The target is pyruvate kinase from Clostridiaceae.

Target sequence: MIFIKAVIDRFEDEFAVCEKQDRKIINILRKRIPQNAKEGTVLNFNDDGSITINFEETIKRKREIEEIMKDLFT

Starting nanobody, numbered sequentially along the chain: QVKLEESGGGLVQAGGSLRLSCAASGSTFGLMNMGWFRQAPGKEREFVADINLRGDSTYYADSVKGRFTIYRDNYKNTVYLQMNSLKPEDTAVYYCNALDFSTLTYYWGQGTQVTVSS

The two are predicted to dock like this:
Amino acid sequence: MIFIKAVIDRFEDEFAVCEKQDRKIINILRKRIPQNAKEGTVLNFNDDGSITINFEETIKRKREIEEIMKDLFT
Amino acid sequence: QVKLEESGGGLVQAGGSLRLSCAASGSTFGLMNMGWFRQAPGKEREFVADINLRGDSTYYADSVKGRFTIYRDNYKNTVYLQMNSLKPEDTAVYYCNALDFSTLTYYWGQGTQVTVSS
Repeated sequence: MIFIKAVIDRFEDEFAVCEKQDRKIINILRKRIPQNAKEGTVLNFNDDGSITINFEETIKRKREIEEIMKDLFT
Repeated sequence: QVKLEESGGGLVQAGGSLRLSCAASGSTFGLMNMGWFRQAPGKEREFVADINLRGDSTYYADSVKGRFTIYRDNYKNTVYLQMNSLKPEDTAVYYCNALDFSTLTYYWGQGTQVTVSS
């Protein structure tokens, strides 16, 4: 079960700076994040306390950004 | 709405041990990943250890690995930090931290002083 989702905006030292759905920022320890997570990765905060990659939402977000950028340059 | 109260700090000789406690008041302890940070004078706050809401996954800073153990008691709404083989460089104010997974809200305690004399 997924409690909340957030997207990694950037990494700063030992933290991933993440943006929640309400646009507020929260810093999450890098050690608690899957090693293959990158900027733009959507994270699930699960009901067992695990943090996992939401691959579907990550891909969806990437496609949405690409469509926005395409419109800006056309 | 969640309050964290640390205790168990004090003065101890190098090589000694202390156990810190952090009691959480409020309704959501079982939804929280709990952790400890510390801040020495003139330094930035640094991570020490954390434990997930189930209590089955822990992470430690390299500087304390093998010497410190984090664990939690969900019946008492308390997280503990057992600190063994203490060194003068462990001297700091130790802060309890909670991340509530239902809201992604951080809570911090006011800190407890640990002083390790040589």

All structures and binding outcomes described here are computed predictions rather than measurements.

## Design 1: Y106Q

Y106Q, in the nanobody's CDR3, gives a better predicted binder than the starting sequence. Tyr106 lies against target Ile26 and Asn27 and hydrogen-bonds to the Asn27 backbone. Glutamine keeps that bond and the Ile26 contact, suggesting that the ring is dispensable. Binder Phe47 also gains a backbone hydrogen bond to target Glu14. This design becomes the baseline.

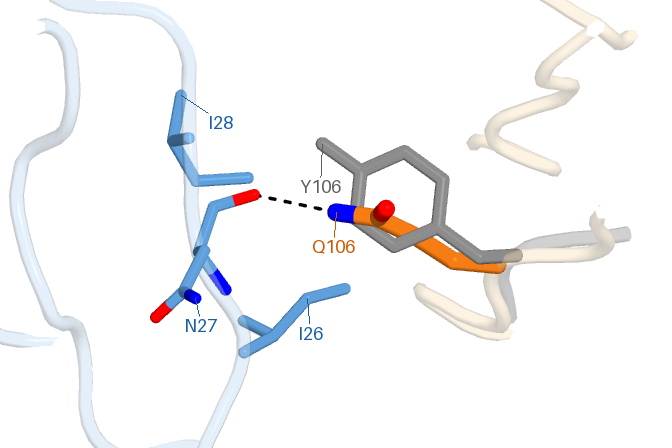
Y106Q with target Ile26, Asn27 and Ile28, showing the old side chain in gray, the new in orange and the target in blue. In every panel, a dashed line is a polar contact in that particular model; the text follows the consensus of the predictions, so the two can differ.

## Design 2: N33D, N52E, S102R

With N33D in CDR1, N52E in CDR2 and S102R in CDR3, predicted binding is stronger. The original residues only graze the target. Now Asp33 and Glu52 form salt bridges with target Arg32, Glu52 also packs against it, and Arg102 rests on target Phe3.

Elsewhere, binder Arg54 gains a hydrogen bond to the target Asp48 backbone, and Tyr59 meets target Leu29. Binder Asp50 loses its bridge to Arg32, while Phe47 and Leu53 stop packing against target Lys31 and Asp48, respectively. Better charge pairing around Arg32 may outweigh these losses, though no mutation is isolated. All three enter the baseline.

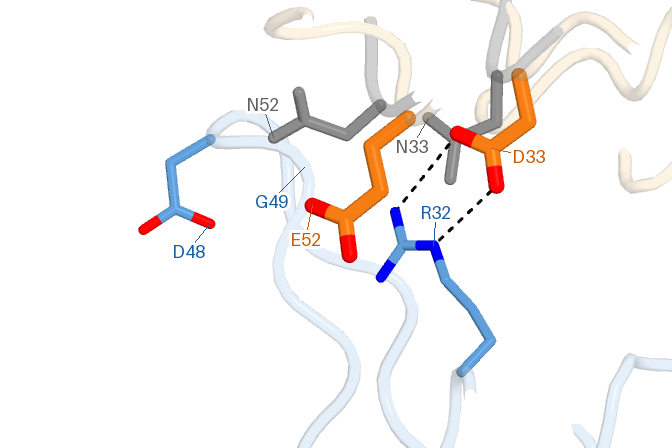
N52E and N33D with target Arg32, Asp48 and Gly49.

## Design 3: R102M

R102M is computed to be unfavorable. Methionine lies against target Phe3 just as arginine does, so the contacts do not explain the difference. The baseline keeps Arg102.

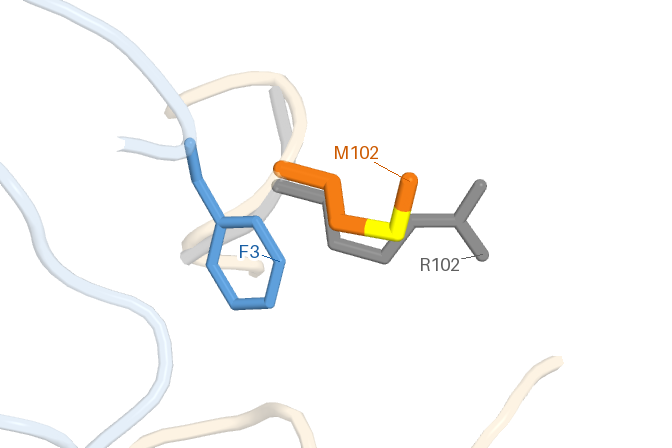
R102M beside target Phe3.

## Design 4: Y59F, F101W, L104G

Together, Y59F, F101W and L104G give a far poorer predicted binder. In the baseline, Tyr59 of CDR2 covers target Leu29, Lys31 and Arg32. In CDR3, Phe101 meets target Phe3, Phe45, Gly49 and Ile51, and Leu104 meets target Ile4, Lys20 and Phe45. The variant has no reliable placement, and the effects of removing a hydroxyl, enlarging a ring and deleting a side chain cannot be separated.

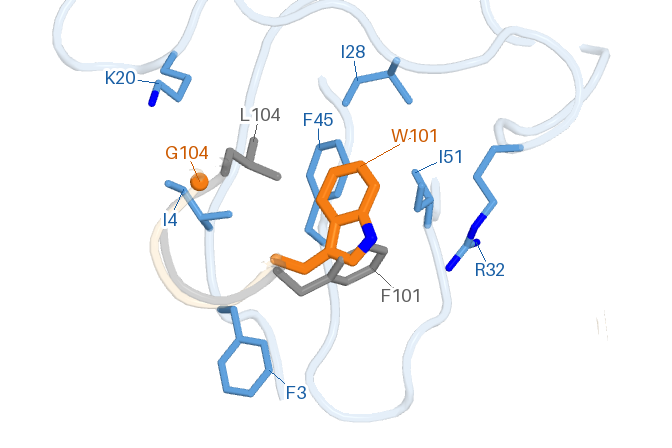
F101W and L104G laid onto the earlier pose, near target Phe3, Ile4, Lys20 and Phe45.

## Design 5: D33N, L99F, Q106E

D33N, L99F and Q106E make predicted binding much weaker. The first removes a charge that pairs with target Arg32. The others add bulk and negative charge where binder Leu99 and Gln106 touch target Ile26. Any of these could be responsible, and the new contacts are uncertain.

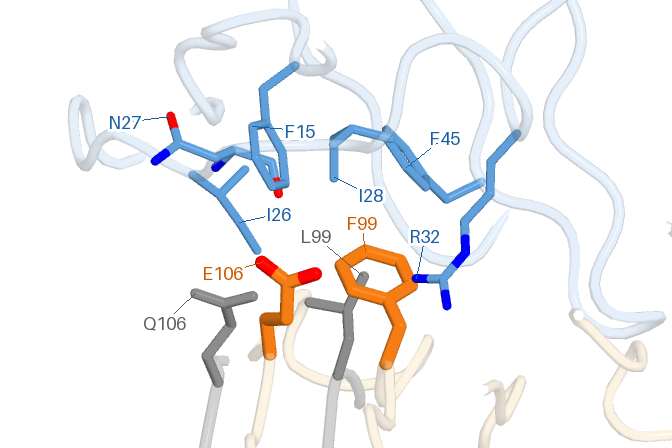
L99F and Q106E with target Phe15, Ile26, Asn27 and Ile28.

## Design 6: L53Q

The CDR2 mutation L53Q is computed to be favorable. Leu53 packs against target Gly49, whereas glutamine only brushes it, so the contacts offer no clear reason. A polar side chain may simply suit a lightly engaged position. Gln53 joins the baseline.

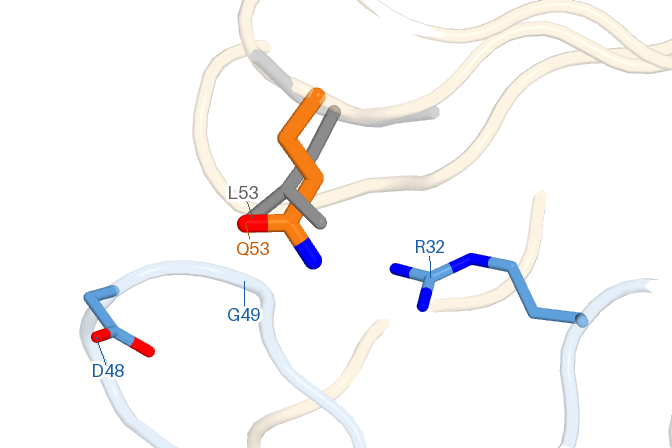
L53Q with target Arg32, Asp48 and Gly49.

## Design 7: D50G, R102V, Q106F

Combining D50G, R102V and Q106F yields a much poorer predicted binder. In the baseline, Asp50 skims target Leu29, Arg102 rests on target Phe3, and Gln106 meets target Ile26. No dependable complex emerges to show whether glycine's flexibility, valine's shorter reach or phenylalanine's bulk is responsible.

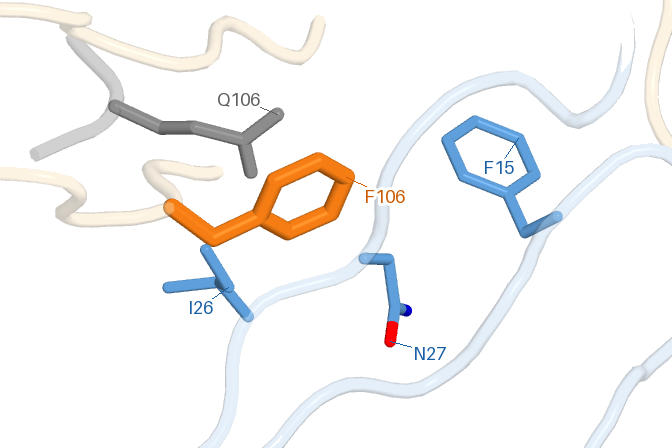
Q106F with target Phe15, Ile26 and Asn27.

## Design 8: E52S, Q53L, F101Q

The set E52S, Q53L and F101Q is computed to be strongly unfavorable. Serine cannot reproduce the salt bridge from Glu52 to target Arg32, and Q53L reverses the gain of design 6. F101Q puts a polar amide where a ring lay against target Phe45, Gly49 and Ile51. Each is a plausible cost, but the bound arrangement is unresolved.

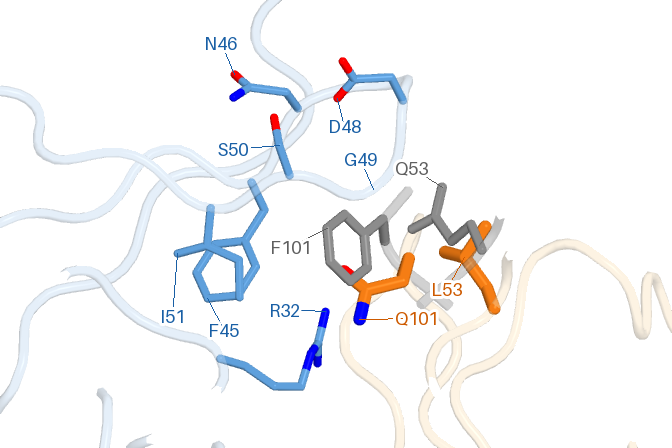
F101Q and Q53L with target Phe45, Asp48, Gly49 and Ile51.

## Design 9: L104R

With L104R alone, predicted binding is far weaker. Leu104 fits against target Ile4, Lys20 and Phe45, and its backbone hydrogen-bonds to Lys20. The arginine variant cannot be placed with confidence. A long, positively charged side chain probably matches neither the shape nor the chemistry of this largely nonpolar site.

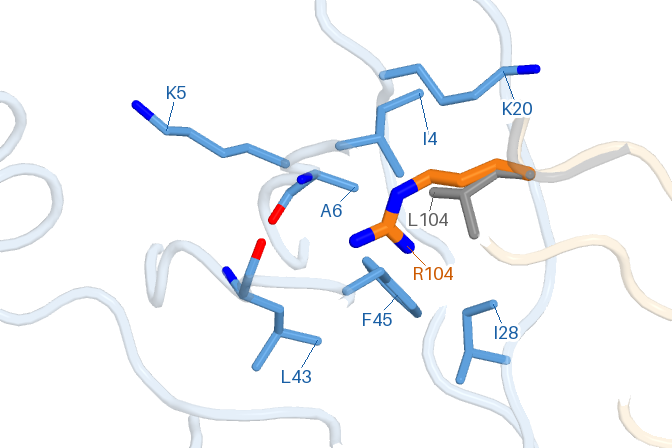
L104R laid onto the earlier pose, near target Ile4, Lys20 and Phe45.

## Design 10: Y59Q, F101Y, L104M

Y59Q, F101Y and L104M produce a far poorer predicted binder. They remove the ring lying across target Leu29, Lys31 and Arg32, add a hydroxyl near target Phe45, and put an unbranched chain beside target Ile4. The last two look conservative, but without a trustworthy structure or separate tests, their share of the loss is unknown.

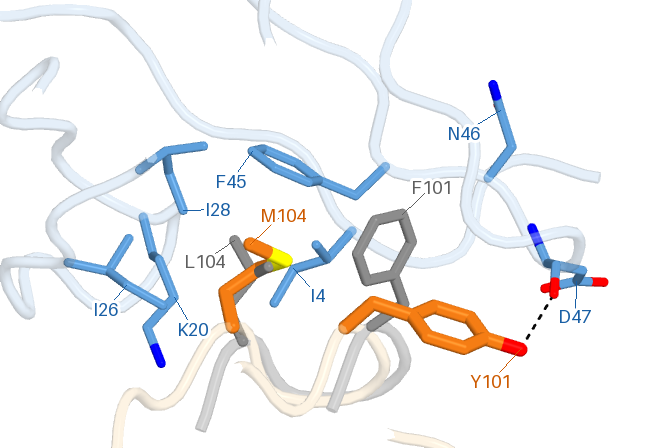
L104M and F101Y with target Ile4, Lys20 and Phe45.

## Design 11: F101W

On its own, F101W is computed to be highly unfavorable. Phe101 sits against target Phe45, Gly49 and Ile51, while the tryptophan variant finds no convincing position. Both side chains are aromatic, so the likely difficulty is fitting the larger indole onto this surface.

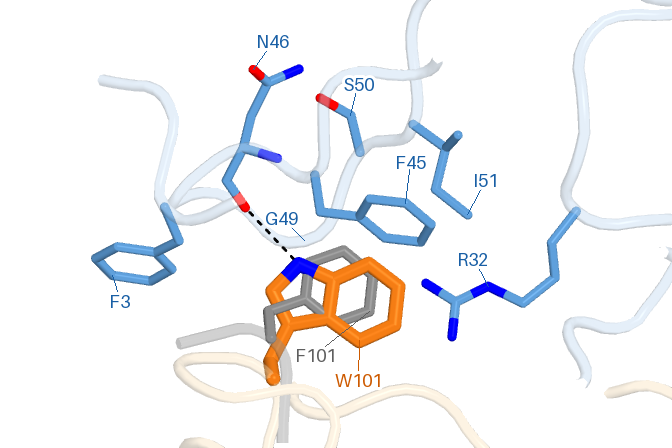
F101W with target Phe45, Gly49 and Ile51.

## Design 12: E52D

E52D leaves predicted binding much weaker. Glu52 both packs against target Arg32 and forms a salt bridge with it, whereas Asp52 hardly reaches it. The charge is unchanged and the chain is one methylene shorter, which suggests that the acid needs glutamate's length to engage its partner.

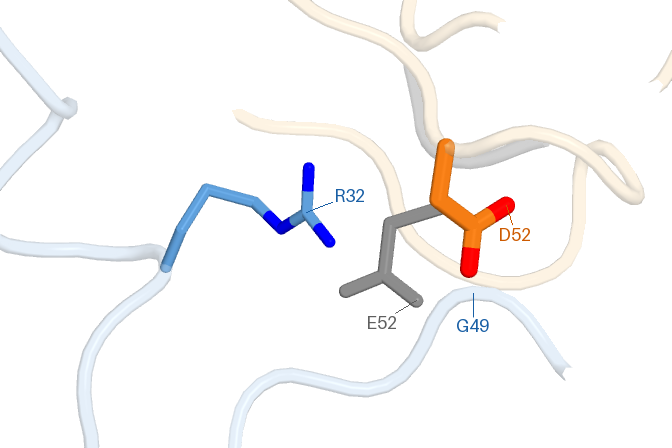
E52D with target Arg32 and Gly49.

## Design 13: L104Q

The L104Q variant is a much poorer predicted binder. Leucine's packing against target Ile4, Lys20 and Phe45 gives way to an ill-defined complex. Glutamine is uncharged and close to leucine in size, so its polarity or different shape is the probable cost.

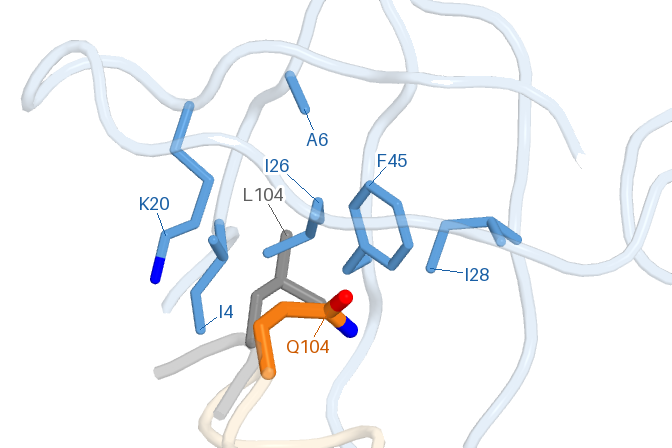
L104Q with target Ile4, Ala6, Lys20 and Phe45.

## Design 14: L104I

After L104I, predicted binding is far weaker. Isoleucine matches leucine in volume and is also nonpolar, yet no reliable fit against target Ile4, Lys20 and Phe45 remains. Its branch lies closer to the backbone, which may disturb the packing or the backbone hydrogen bond to Lys20. Hydrophobicity alone appears insufficient.

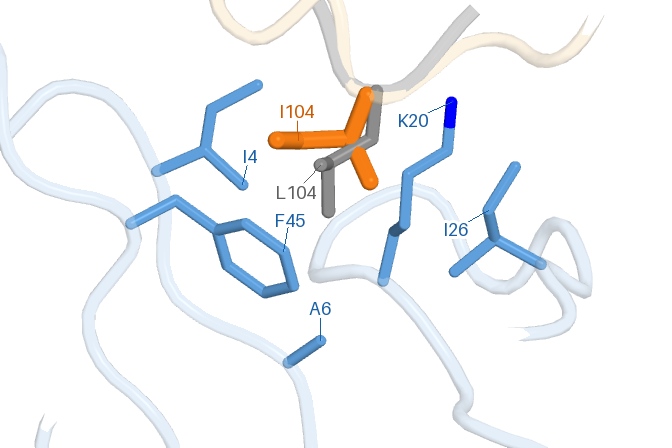
L104I with target Ile4, Ala6, Lys20 and Phe45.

## Design 15: Y59V

Y59V is computed to be strongly unfavorable. The broad ring of Tyr59 spans target Leu29, Lys31 and Arg32. Valine is probably too short to cover that surface, although the variant's placement is too uncertain to confirm this.

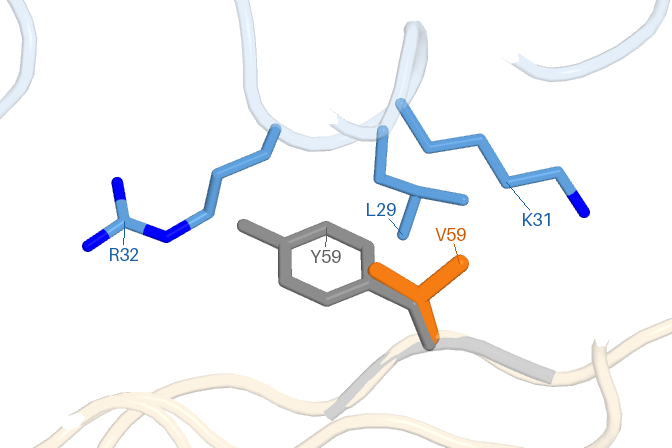
Y59V laid onto the earlier pose, with target Leu29, Lys31 and Arg32.

## Design 16: F101R

F101R gives a far poorer predicted binder. It exchanges the ring on target Phe45, Gly49 and Ile51 for a flexible, charged chain, and no clear binding mode results. Taken with F101W, this points to a preference for a nonpolar group of phenylalanine's dimensions.

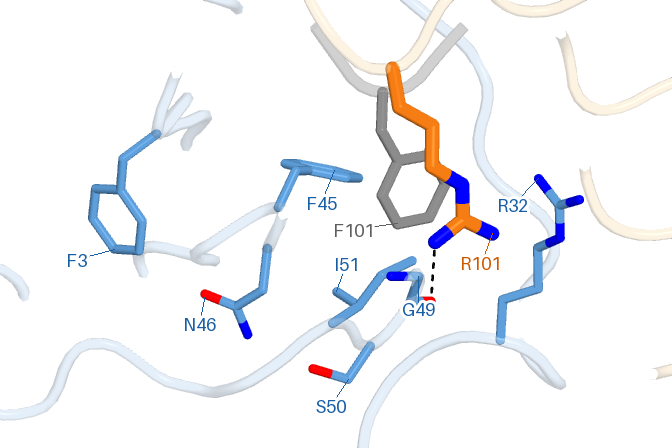
F101R with target Phe45, Gly49 and Ile51.

## Design 17: R54S

With R54S in CDR2, predicted binding is weaker. Arg54 makes only glancing contact with target Asp48, and serine has no lasting contact with the target. The loss may reflect a longer-range attraction between opposite charges.

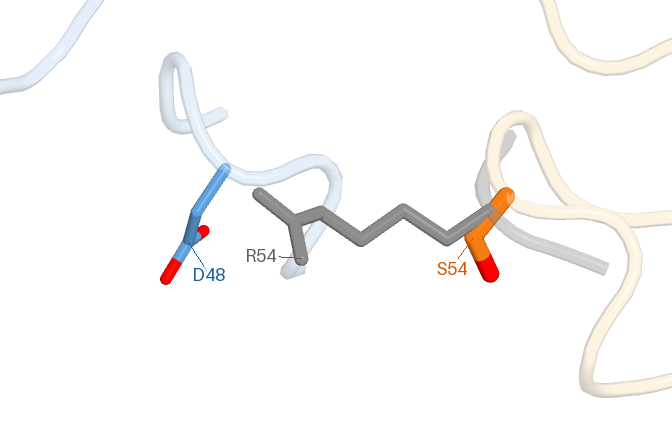
R54S beside target Asp48.

## Design 18: L99Q, R102Y, L104F

The CDR3 combination L99Q, R102Y and L104F is computed to be highly unfavorable. It alters the binder residues that meet target Ile26, Phe3 and the patch around Ile4, leaving no credible complex. Earlier mutations of Leu104 make L104F a suspect, but this design does not isolate it.

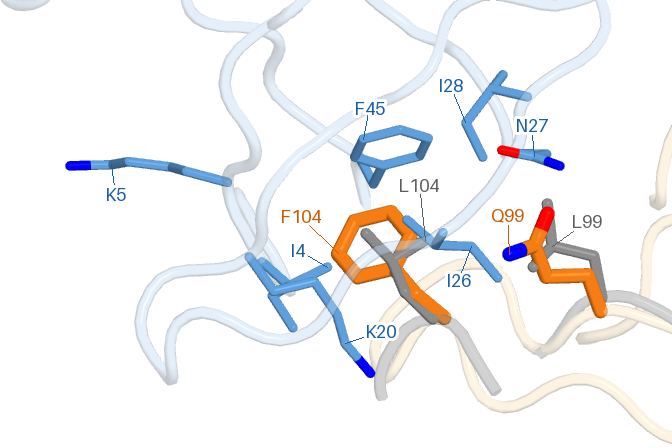
L104F and L99Q laid onto the earlier pose, near target Ile4, Lys20, Ile26 and Phe45.

## Design 19: E52W

E52W makes predicted binding much weaker. Tryptophan cannot replace the salt bridge from Glu52 to target Arg32, and the variant's contacts are uncertain. Aromatic rings can stack on arginine, but this position seems to need a negative charge at the proper distance.

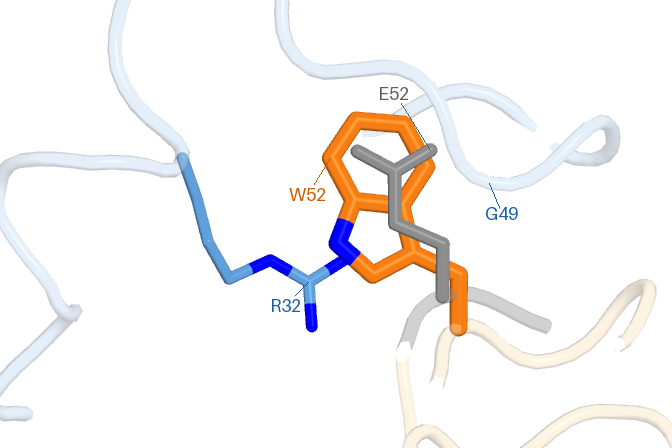
E52W with target Arg32 and Gly49.

## What the predictions favor

The best design overall is design 6, carrying N33D, N52E, L53Q, S102R and Y106Q. It is a far better predicted binder than the starting nanobody, and its interface is modelled with moderate confidence.

Final sequence: QVKLEESGGGLVQAGGSLRLSCAASGSTFGLMDMGWFRQAPGKEREFVADIEQRGDSTYYADSVKGRFTIYRDNYKNTVYLQMNSLKPEDTAVYYCNALDFRTLTQYWGQGTQVTVSS

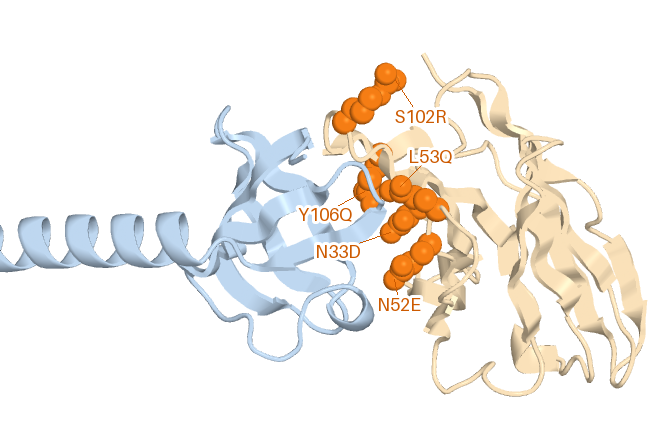
The final complex, with the target pale blue, the binder pale orange and side chains that differ from the start as orange spheres.

The predictions favor acidic residues around target Arg32, supplied by binder Asp33 and Glu52, with Tyr59 packed alongside. The evidence is clearest for Glu52, since Asp33 never changes alone. On the nonpolar surface around target Phe45, they favor the particular shapes of binder Phe101 and Leu104. Glutamine is preferred to the starting residues at binder positions 53 and 106, and arginine to serine at 54 and to methionine at 102. Binder Leu31, Phe37, Phe47 and Leu99 add packing, but their individual importance is untested.

The mutations to avoid are those that shorten or neutralize Glu52, trade Tyr59 for a small side chain, enlarge or charge Phe101, or replace Leu104, even with its isomer isoleucine.